Designing an antibody Fv against a Paracoccaceae RraB domain protein

The target is a regulator of ribonuclease activity B (RraB) domain-containing protein from Paracoccaceae: MELEELKAETAKFFAQLEAEGGLPAQAVAVFRFLPEGPDADWDAFSEAAEAGGFEVSWYEAEGDEPECLEVETPPGVPSAAWIWSWEEPLILLGALHGFAAEGWGIEGV

The starting Fv, with VH and VL each numbered sequentially: VH: EVQLQESGPGLVQPSQSLSITCTVSGFTGPGVLVHWVRQSPGKGLEWLGVIINKRLTVYNAAFISRLSISKDNSKSQVFFKMNSLQTNDTAIYFCVRRYFINNEDVYWGQGTLVTVSA VL: DVLMTQTPLSLPVSLGDQASISCRSSQTLVEILGLVSLEWYLQKPGQSPKLLIYKISNRVSGVPDRFSGSGSGTDFTLKISRVEAADLGVYYCFQNNLSQSTFGGGTKLEIK

The predicted pose of the binder on its target:
């Protein structure tokens, strides 16, 4: 998938959240990452994201939910541009460590 | 030891497609990137795009409509395809292997000359 | 899209001279997660480009200390304190950004 396609998907999903109403004034974005294969470097990706100021949480597999990492941004005012400003570098960082981005959400602070 | 070899057609007619194969020896795990760069007599170096992994590519916006990069890790090969060539696409085409953890890990192929002429 | 404007296009020198090559970006180069690197390459005739400097000022192992890189924001400089014959060729700055990378136009370092 091309990076521009992912940008378009984020804009579309954010527009759906806007249409549903209730967006918080301040939020964090949380990005979910799955390993692409056995060579994925869980520790190195987590360390790189933490060095960039993100909060990283590991979740073991549970039911039909796979083992994953969640990467939480610093807080900001939610917008499609703000989401993409974090999503793009995180997608690239994840791919460099063998991880694929598998969705995101926002949480009010 | 990392070695890169581009294999291209040499001569291409206008409006046809260009296909180049880059054979990349050495480390192929996560974080190994292959960039494509061309050099024309009047324009110097132009970055064309990068394949980051099997699923993620980034293209120069000026070329995105006619450029495709893919790879086959089992053969240690990266494939470059550009459609609708014109005479101003005449250039030396390079593949460039990088490893993101080590900024000094940068290896250029020798380049392959592609001439677009009727 | 970030343009990289390189000056001068041609830099004639005598051996032993100091040389200075400028590279200017159209936007501030913002480092996020270590994914952006301002680099300098030398291409000698008949050869592929070779990396000299990465992350503005870091010399690649084996590059002589007469080469130095500096700069910040939009303005970057490569200096060669005493030019040797082996230094002749075309120098390129490169903004290594995985979302959109850009080369400067090149500077030919040549004998007067």
């Amino acid at each position: 998938m091309e990076l521009e396609e992912l940008k378009a998907e984020t804009a579309k999903f954010f527009a759906q959240l806007e249409a549903e109403g209730g967006l918080p004034a301040q939020a964090v974005a949380v990005f979910r990452f799955l390993p692409e294969g056995p060579d994925a470097d869980w520790d190195a990706f987590s360390e790189a994201a933490e060095a960039g100021g993100f909060e990283v949480s590991w979740y073991e597999a549970e039911g039909d939910e796979p083992e994953c990492l969640e990467v939480e941004t610093p807080p900001g005012v939610p917008s499609a541009a703000w989401i993409w400003s974090w999503e793009e570098p995180l997608i690239l960082l994840g791919a460099l460590h063998g991880f694929a981005a598998e969705g995101w959400g926002i949480e009010g602070v | 030891e990392v070695q890169l070899q581009e294999s291209g057609p040499g001569l291409v007619q206008p409006s046809q497609s260009l296909s180049i194969t880059c054979t990349v020896s050495g480390f192929t795990g996560p974080g190994v990137l292959v960039h494509w760069v061309r050099q024309s007599p009047g324009k110097g170096l132009e970055w064309l795009g990068v394949i980051i992994n099997k699923r993620l590519t980034v293209y120069n916006a000026a070329f995105i409509s006619r450029l495709s990069i893919s790879k086959d890790n089992s053969k240690s090969q990266v494939f470059f395809k550009m459609n609708s060539l014109q005479t101003n696409d005449t250039a030396i085409y390079f593949c460039v292997r990088r490893y993101f953890i080590n900024n000094e890990d940068v290896y250029w192929g020798q380049g392959t000359l592609v001439t677009v002429s009727a | 899209d970030v343009l990289m404007t390189q000056t001068p296009l041609s830099l004639p020198v005598s051996l032993g001279d100091q040389a200075s090559i400028s590279c200017r970006s159209s936007q501030t180069l913002v480092e996020i997660l270590g994914l952006v690197s301002l680099e300098w390459y030398l291409q000698k005739p008949g050869q592929s480009p070779k990396l000299l400097i990465y992350k503005i000022s870091n010399r690649v192992s084996g590059v002589p200390d007469r080469f130095s890189g500096s700069g910040s924001g939009t303005d970057f400089t490569l200096k060669i304190s005493r030019v040797e014959a082996a230094d002749l060729g075309v120098y390129y700055c490169f903004q290594n950004n995985l979302s959109q990378s850009t080369f400067g136009g090149g500077t030919k370092l040549e004998i007067k």

All structures and binding outcomes here are computed predictions, untested by experiment.

1. The first mutant has threonine in place of VH Ile52, valine in place of VH Thr57 and arginine in place of VH Phe100. Predicted binding is essentially unchanged from the starting design, our reference. Val57 gains backbone hydrogen bonds to target Met1 and Leu3, and Arg100 hydrogen-bonds to target His97. Perhaps offsetting this, Thr52 keeps target Ala95 but loses Leu96, and VH Asn53 loses its hydrogen bond to target Glu36.

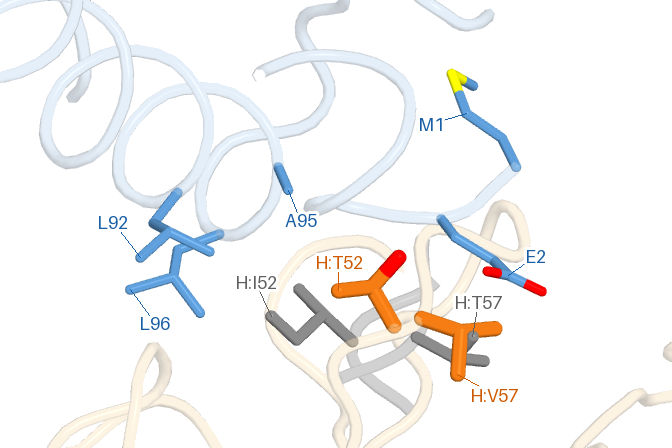
Valine in place of VH Thr57 and threonine in place of VH Ile52 near target Met1, Glu2, Ala95 and Leu96, with old side chains gray, new ones orange and target residues blue. Here and below, any dashes link polar atoms that lie close in one sampled model; the description keeps to bonds found in a majority of the models.

2. Proline in place of VH Asn53, phenylalanine in place of VH Tyr59 and valine in place of VL Leu35 are predicted to diminish binding sharply. The original residues meet target Glu36, Glu2 and Pro89, respectively. Proline cannot reproduce asparagine's hydrogen bonding, but without a reliable model of the complex the cause stays open.

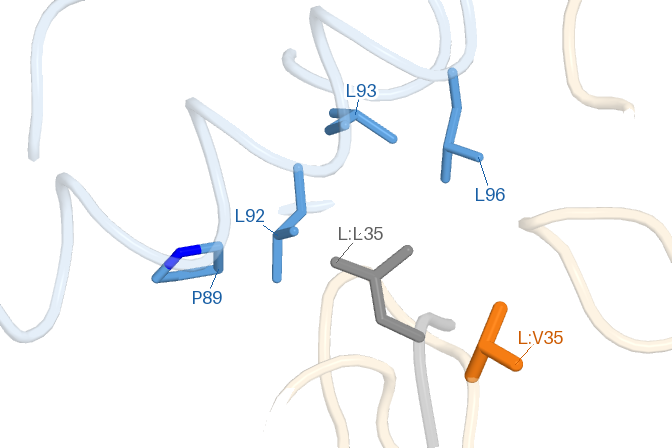
Valine in place of VL Leu35, overlaid on the reference pose near target Pro89, Leu92, Leu93 and Leu96.

3. With tyrosine in place of both VH Leu56 and VL Leu33, predicted binding drops steeply. Each ring keeps the leucine's contacts, with Tyr56 adding target Ala95 and Tyr33 target Gly52. However, VH Ile52 loses target Ala95, VH Tyr59 loses Glu2 and VL Ile32 loses Pro89, suggesting that the extra bulk displaces neighbors.

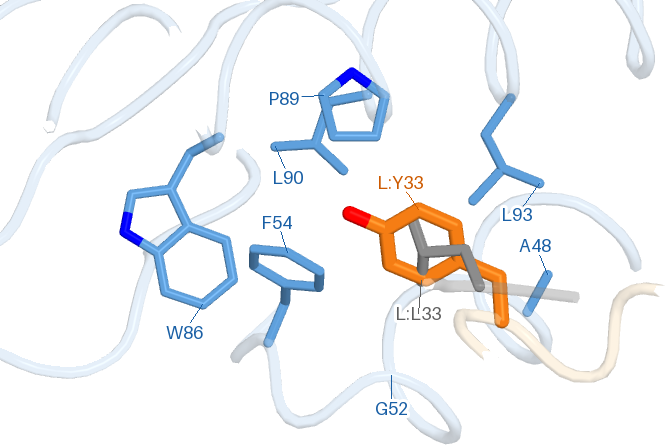
Tyrosine in place of VL Leu33, beside target Gly52, Phe54, Pro89 and Leu93.

4. Threonine in place of VH Ile52 and phenylalanine in place of VH Tyr59 are predicted to diminish binding greatly. No convincing complex emerges. Thr52 was tolerated in mutant 1, while Phe59, which lacks the hydroxyl of the tyrosine lying against target Glu2, also appeared in mutant 2. Suspicion falls on Phe59, though it is never tested alone.

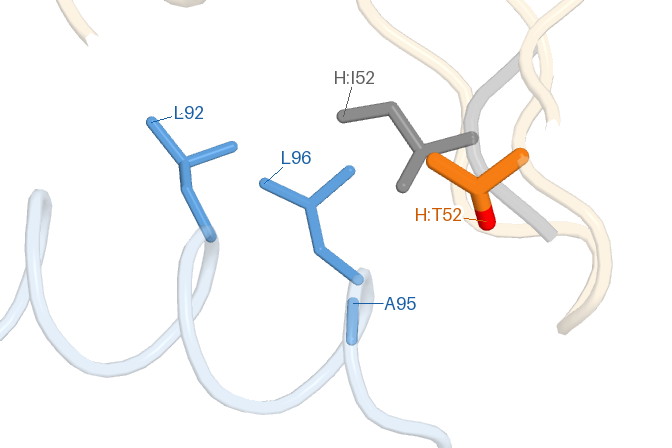
Threonine in place of VH Ile52, overlaid on the reference pose near target Leu92, Ala95 and Leu96.

5. A large loss of binding is predicted for leucine in place of VH Phe100 with isoleucine in place of VL Leu33. In the reference, Phe100 covers target Leu96 and His97, and Leu33 nestles among target Phe54, Pro89 and Leu93. The mutant cannot be placed reliably, but since both replacements are hydrophobic, shape may be what matters.

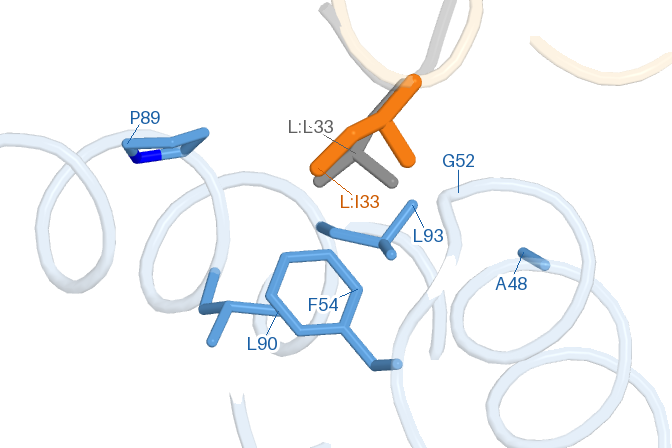
Isoleucine in place of VL Leu33, near target Phe54, Pro89, Leu90 and Leu93.

6. Proline in place of VH Gly31, phenylalanine in place of VH Leu56 and isoleucine in place of VH Val58 are predicted to diminish binding severely. The binding mode becomes uncertain. Proline could disturb Gly31's backbone hydrogen bond with target Leu96, and the larger side chains could crowd target Ile91 and Leu3, where Leu56 and Val58 rest.

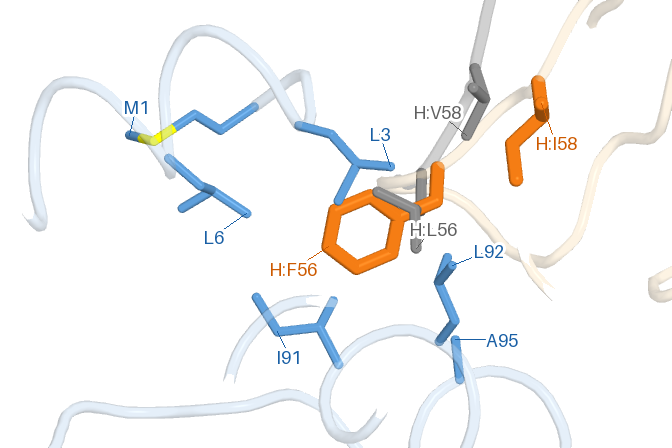
Phenylalanine in place of VH Leu56 and isoleucine in place of VH Val58, near target Leu3, Ile91 and Leu92.

7. Asparagine in place of VH Arg55, paired with tyrosine in place of VH Leu56, is predicted to diminish binding. Tyr56 keeps target Ile91 and reaches Leu6, but Asn55 only grazes target Met1, where Arg55 made a backbone hydrogen bond. The added packing apparently does not compensate.

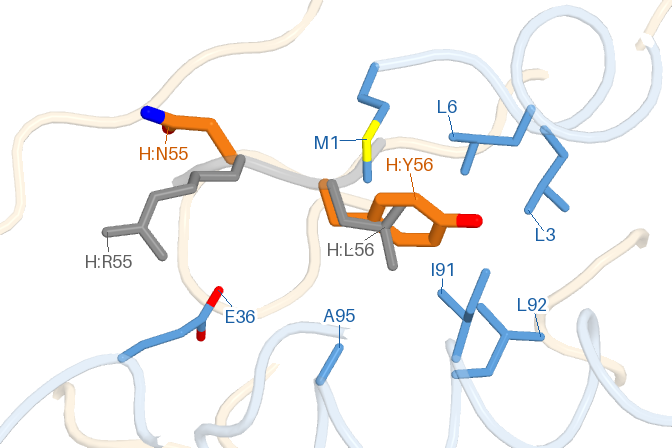
Tyrosine in place of VH Leu56 and asparagine in place of VH Arg55, near target Met1, Leu6 and Ile91.

8. Alanine in place of VH Leu56 and glycine in place of VH Tyr59 leave predicted binding far weaker. No dependable complex results. These truncations remove most of the surface facing target Ile91 and Glu2, and glycine may also loosen CDR-H2.

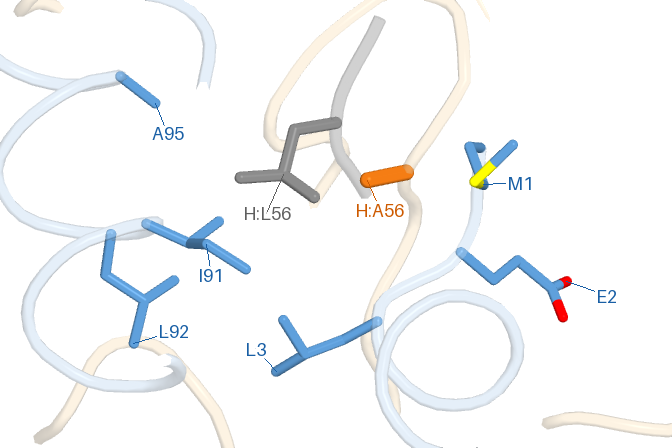
Alanine in place of VH Leu56, overlaid on the reference pose near target Leu3, Ile91 and Leu92.

9. Threonine in place of VH Asn53 and tyrosine in place of VH Phe100 are predicted to boost binding. Thr53 trades the hydrogen bond to target Glu36 for packing against Ala95, while Tyr100 keeps a ring over target Leu96 and His97. Threonine's methyl may suit this nonpolar helix face, but either change could be responsible. Both carry forward into the new reference.

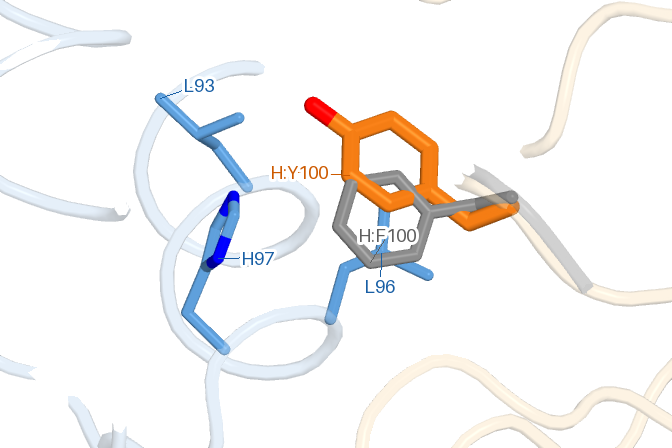
Tyrosine in place of VH Phe100, beside target Leu93, Leu96 and His97.

10. Histidine in place of VH Pro30, valine in place of VL Leu33 and tyrosine in place of VL Leu35 are predicted to diminish binding drastically. His30 retains proline's contacts and adds a hydrogen bond to target Asp39. But Val33 loses target Phe54 and Pro89, Tyr35 also leaves Pro89, and VH Thr57 loses the backbone bond to target Leu3 seen in the reference. The weakened VL packing probably outweighs the polar gain.

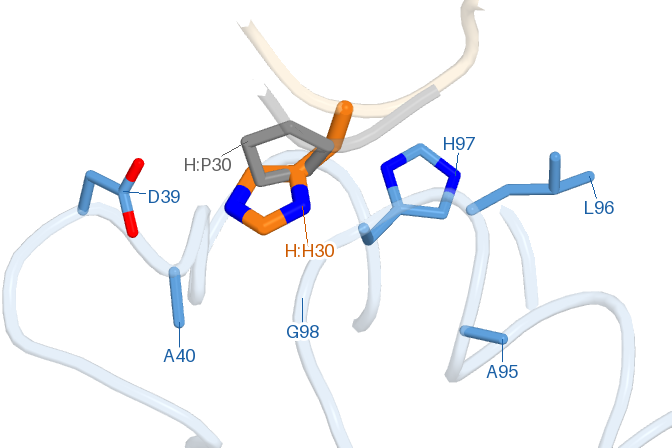
Histidine in place of VH Pro30, near target Asp39, His97 and Gly98.

11. Predicted binding declines with phenylalanine in place of VH Leu33, alanine in place of VL Leu35 and lysine in place of VL Leu98. Phe33 adds target Ala95 to Leu96, but Ala35 loses target Pro89, and Lys98 abandons target Leu92 and Leu96, a greasy patch ill suited to a charge. The Fv shifts, rearranging the CDR-H2 contacts and breaking the reference's salt bridge between VH Arg55 and target Glu36.

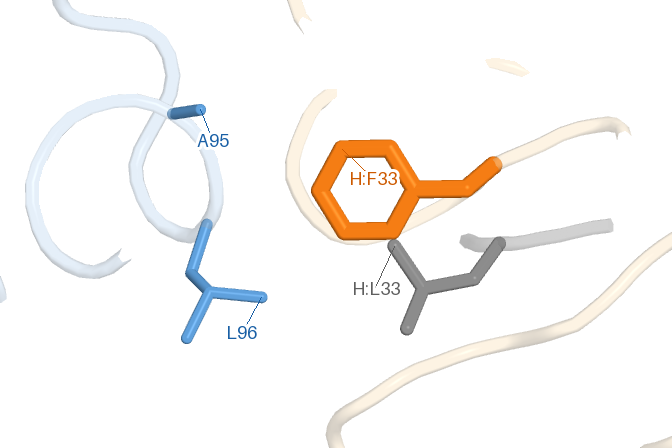
Phenylalanine in place of VH Leu33, beside target Ala95 and Leu96.

12. Leucine in place of VH Ile52 and serine in place of VH Thr53 make little difference to predicted binding. Leu52 exchanges target Ala95 for Leu92 and Leu96, Ser53 only brushes Ala95 and Glu36, and VH Arg55 gains a salt bridge to target Glu102. Gains and losses seem to cancel, and the reference stays.

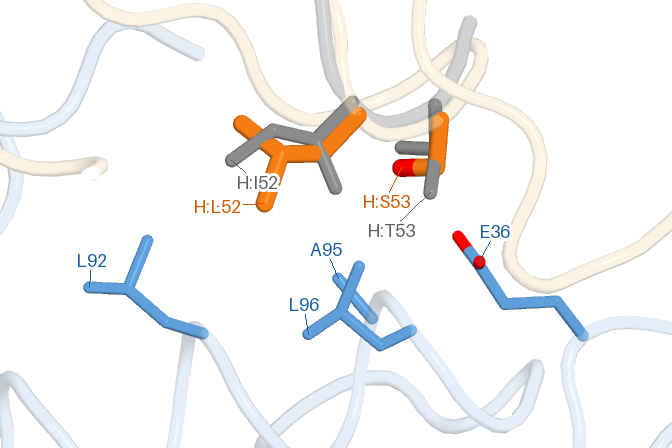
Leucine in place of VH Ile52 and serine in place of VH Thr53, near target Glu36, Leu92, Ala95 and Leu96.

13. Phenylalanine in place of VH Val58 and valine in place of VL Ile32 are predicted to diminish binding. Val32 still meets target Pro89, and Phe58 adds target Leu92 to Leu3. Yet VH Ile52 loses target Ala95, VH Leu56 loses Ile91 and VH Thr57 loses its backbone bond to Leu3, as though the ring wedges CDR-H2 away.

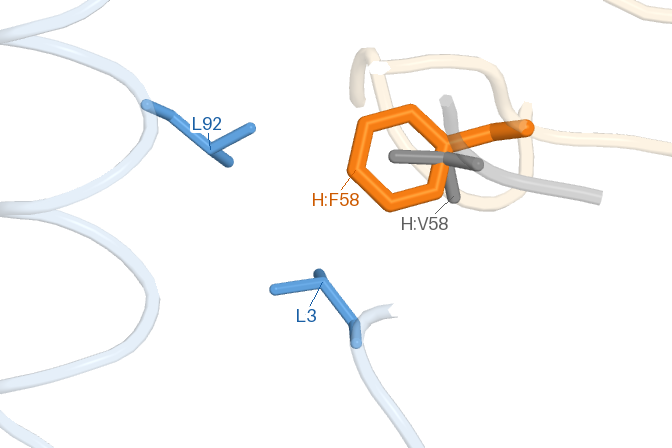
Phenylalanine in place of VH Val58, beside target Leu3 and Leu92.

14. Valine in place of VH Ile52, serine in place of VH Thr53 and aspartate in place of VH Tyr59 are predicted to boost binding. Val52 contacts both target Ala95 and Leu96, and Asp59 adds a backbone hydrogen bond to target Glu2 despite their like charges. VH Leu56 gains target Leu3 and Leu92, while VH Arg55 switches its salt bridge from target Glu36 to Glu102. Smaller side chains may let the loop seat better. Ser53, again in only light contact, brought no net gain in mutant 12, so Val52 or Asp59 likely contributes. All three enter the reference.

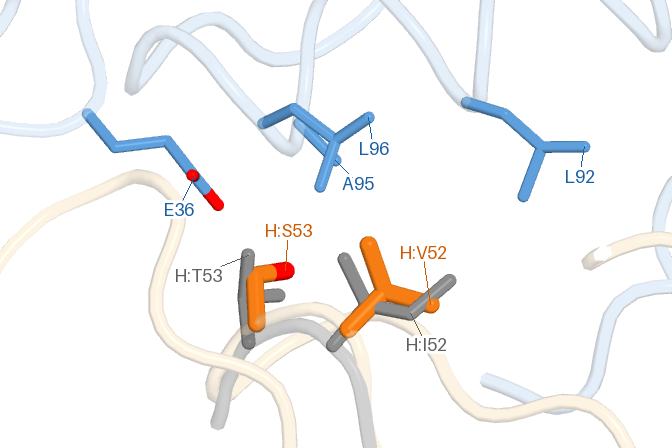
Valine in place of VH Ile52 and serine in place of VH Thr53, near target Glu36, Leu92, Ala95 and Leu96.

15. Serine in place of VH Gly31, methionine in place of VH Leu33 and lysine in place of VH Ser53 are predicted to diminish binding sharply. There is no trustworthy complex to inspect. Gly31 and Leu33 both engage target Leu96, and, as in mutant 6, replacing the glycine may disturb its backbone bond.

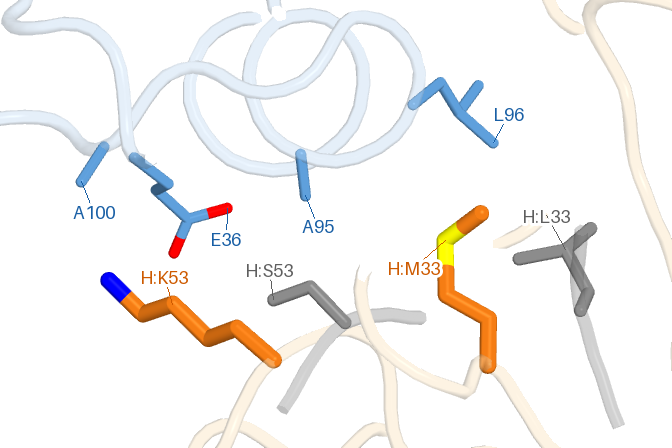
Lysine in place of VH Ser53 and methionine in place of VH Leu33, near target Glu36, Ala95 and Leu96.

16. Alanine in place of VH Thr57, tyrosine in place of VH Asp59 and aspartate in place of VH Tyr99 bring a steep fall in predicted binding. Ala57 loses the backbone bonds to target Met1 and Leu3, Tyr59 touches target Glu2 without the hydrogen bond, and VH Leu56 loses target Ile91 and Leu92. Neither residue at VH 99 holds a target contact, so any effect there is probably indirect.

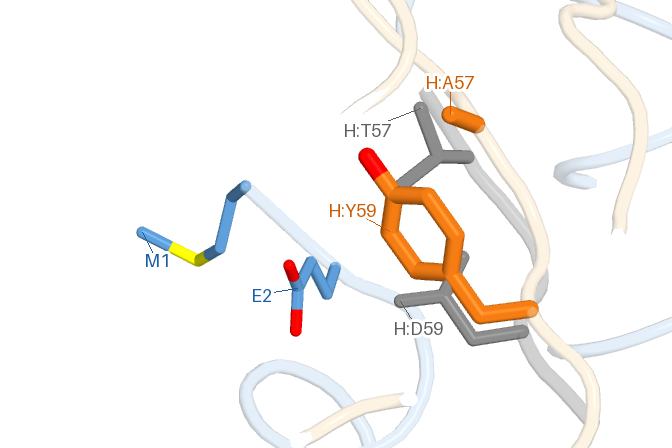
Alanine in place of VH Thr57 and tyrosine in place of VH Asp59, beside target Met1 and Glu2.

17. Alanine in place of VH Thr57 with tyrosine in place of VH Ile101 is predicted to diminish binding. Tyr101 makes new packing and a hydrogen bond with target His97. Ala57, however, again loses its backbone bonds, and VH Arg55 lets go of target Met1 and Glu102. Since threonine and valine can both make those bonds at VH 57, a β-branched side chain may hold the backbone suitably extended.

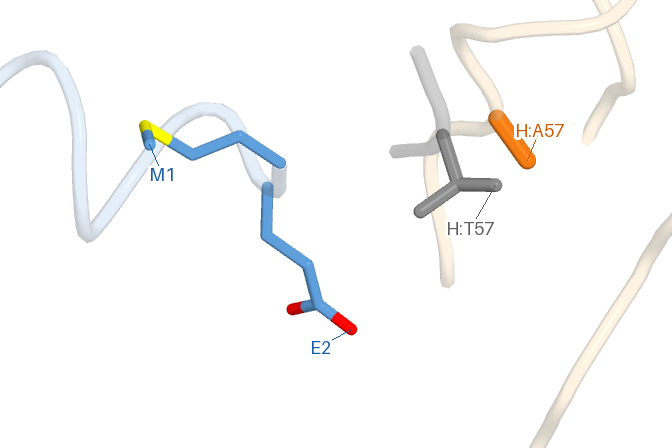
Alanine in place of VH Thr57, beside target Met1 and Glu2.

The best design is mutant 14, carrying VH Val52, Ser53, Asp59 and Tyr100, with a confidently modelled interface and far better predicted binding than the start: VH: EVQLQESGPGLVQPSQSLSITCTVSGFTGPGVLVHWVRQSPGKGLEWLGVIVSKRLTVDNAAFISRLSISKDNSKSQVFFKMNSLQTNDTAIYFCVRRYYINNEDVYWGQGTLVTVSA VL: DVLMTQTPLSLPVSLGDQASISCRSSQTLVEILGLVSLEWYLQKPGQSPKLLIYKISNRVSGVPDRFSGSGSGTDFTLKISRVEAADLGVYYCFQNNLSQSTFGGGTKLEIK

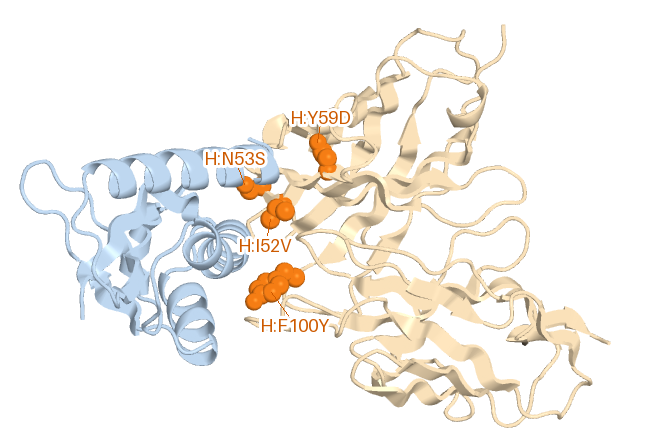
The final complex, with the target pale blue, the Fv pale orange and side chains differing from the start as orange spheres.

The predictions favor a binder that pairs its backbone with the target's N-terminus and covers the helix from Pro89 to His97 with well-fitted hydrophobic side chains. VH Arg55, a β-branched residue at VH 57 and VH Asp59 supply the backbone bonds to target Met1, Glu2 and Leu3, with Arg55 also reaching Glu102. Medium aliphatic residues suit the nonpolar surface: VH Leu33, Val52, Leu56 and Val58, and VL Ile32, Leu33, Leu35 and Leu98. Around target Ala95 to His97, the models favor VH Gly31, a small residue at VH 53 and an aromatic ring at VH 100, where arginine is also tolerated.

Because every mutant combines changes, the cautions are inferences. The predictions argue against rings at VH 56 and 58, alanine at VH 57, phenylalanine at VH 59, and replacing VH Gly31 or the contacting VL leucines. A new contact seems of little value when it costs the surrounding packing or backbone bonds.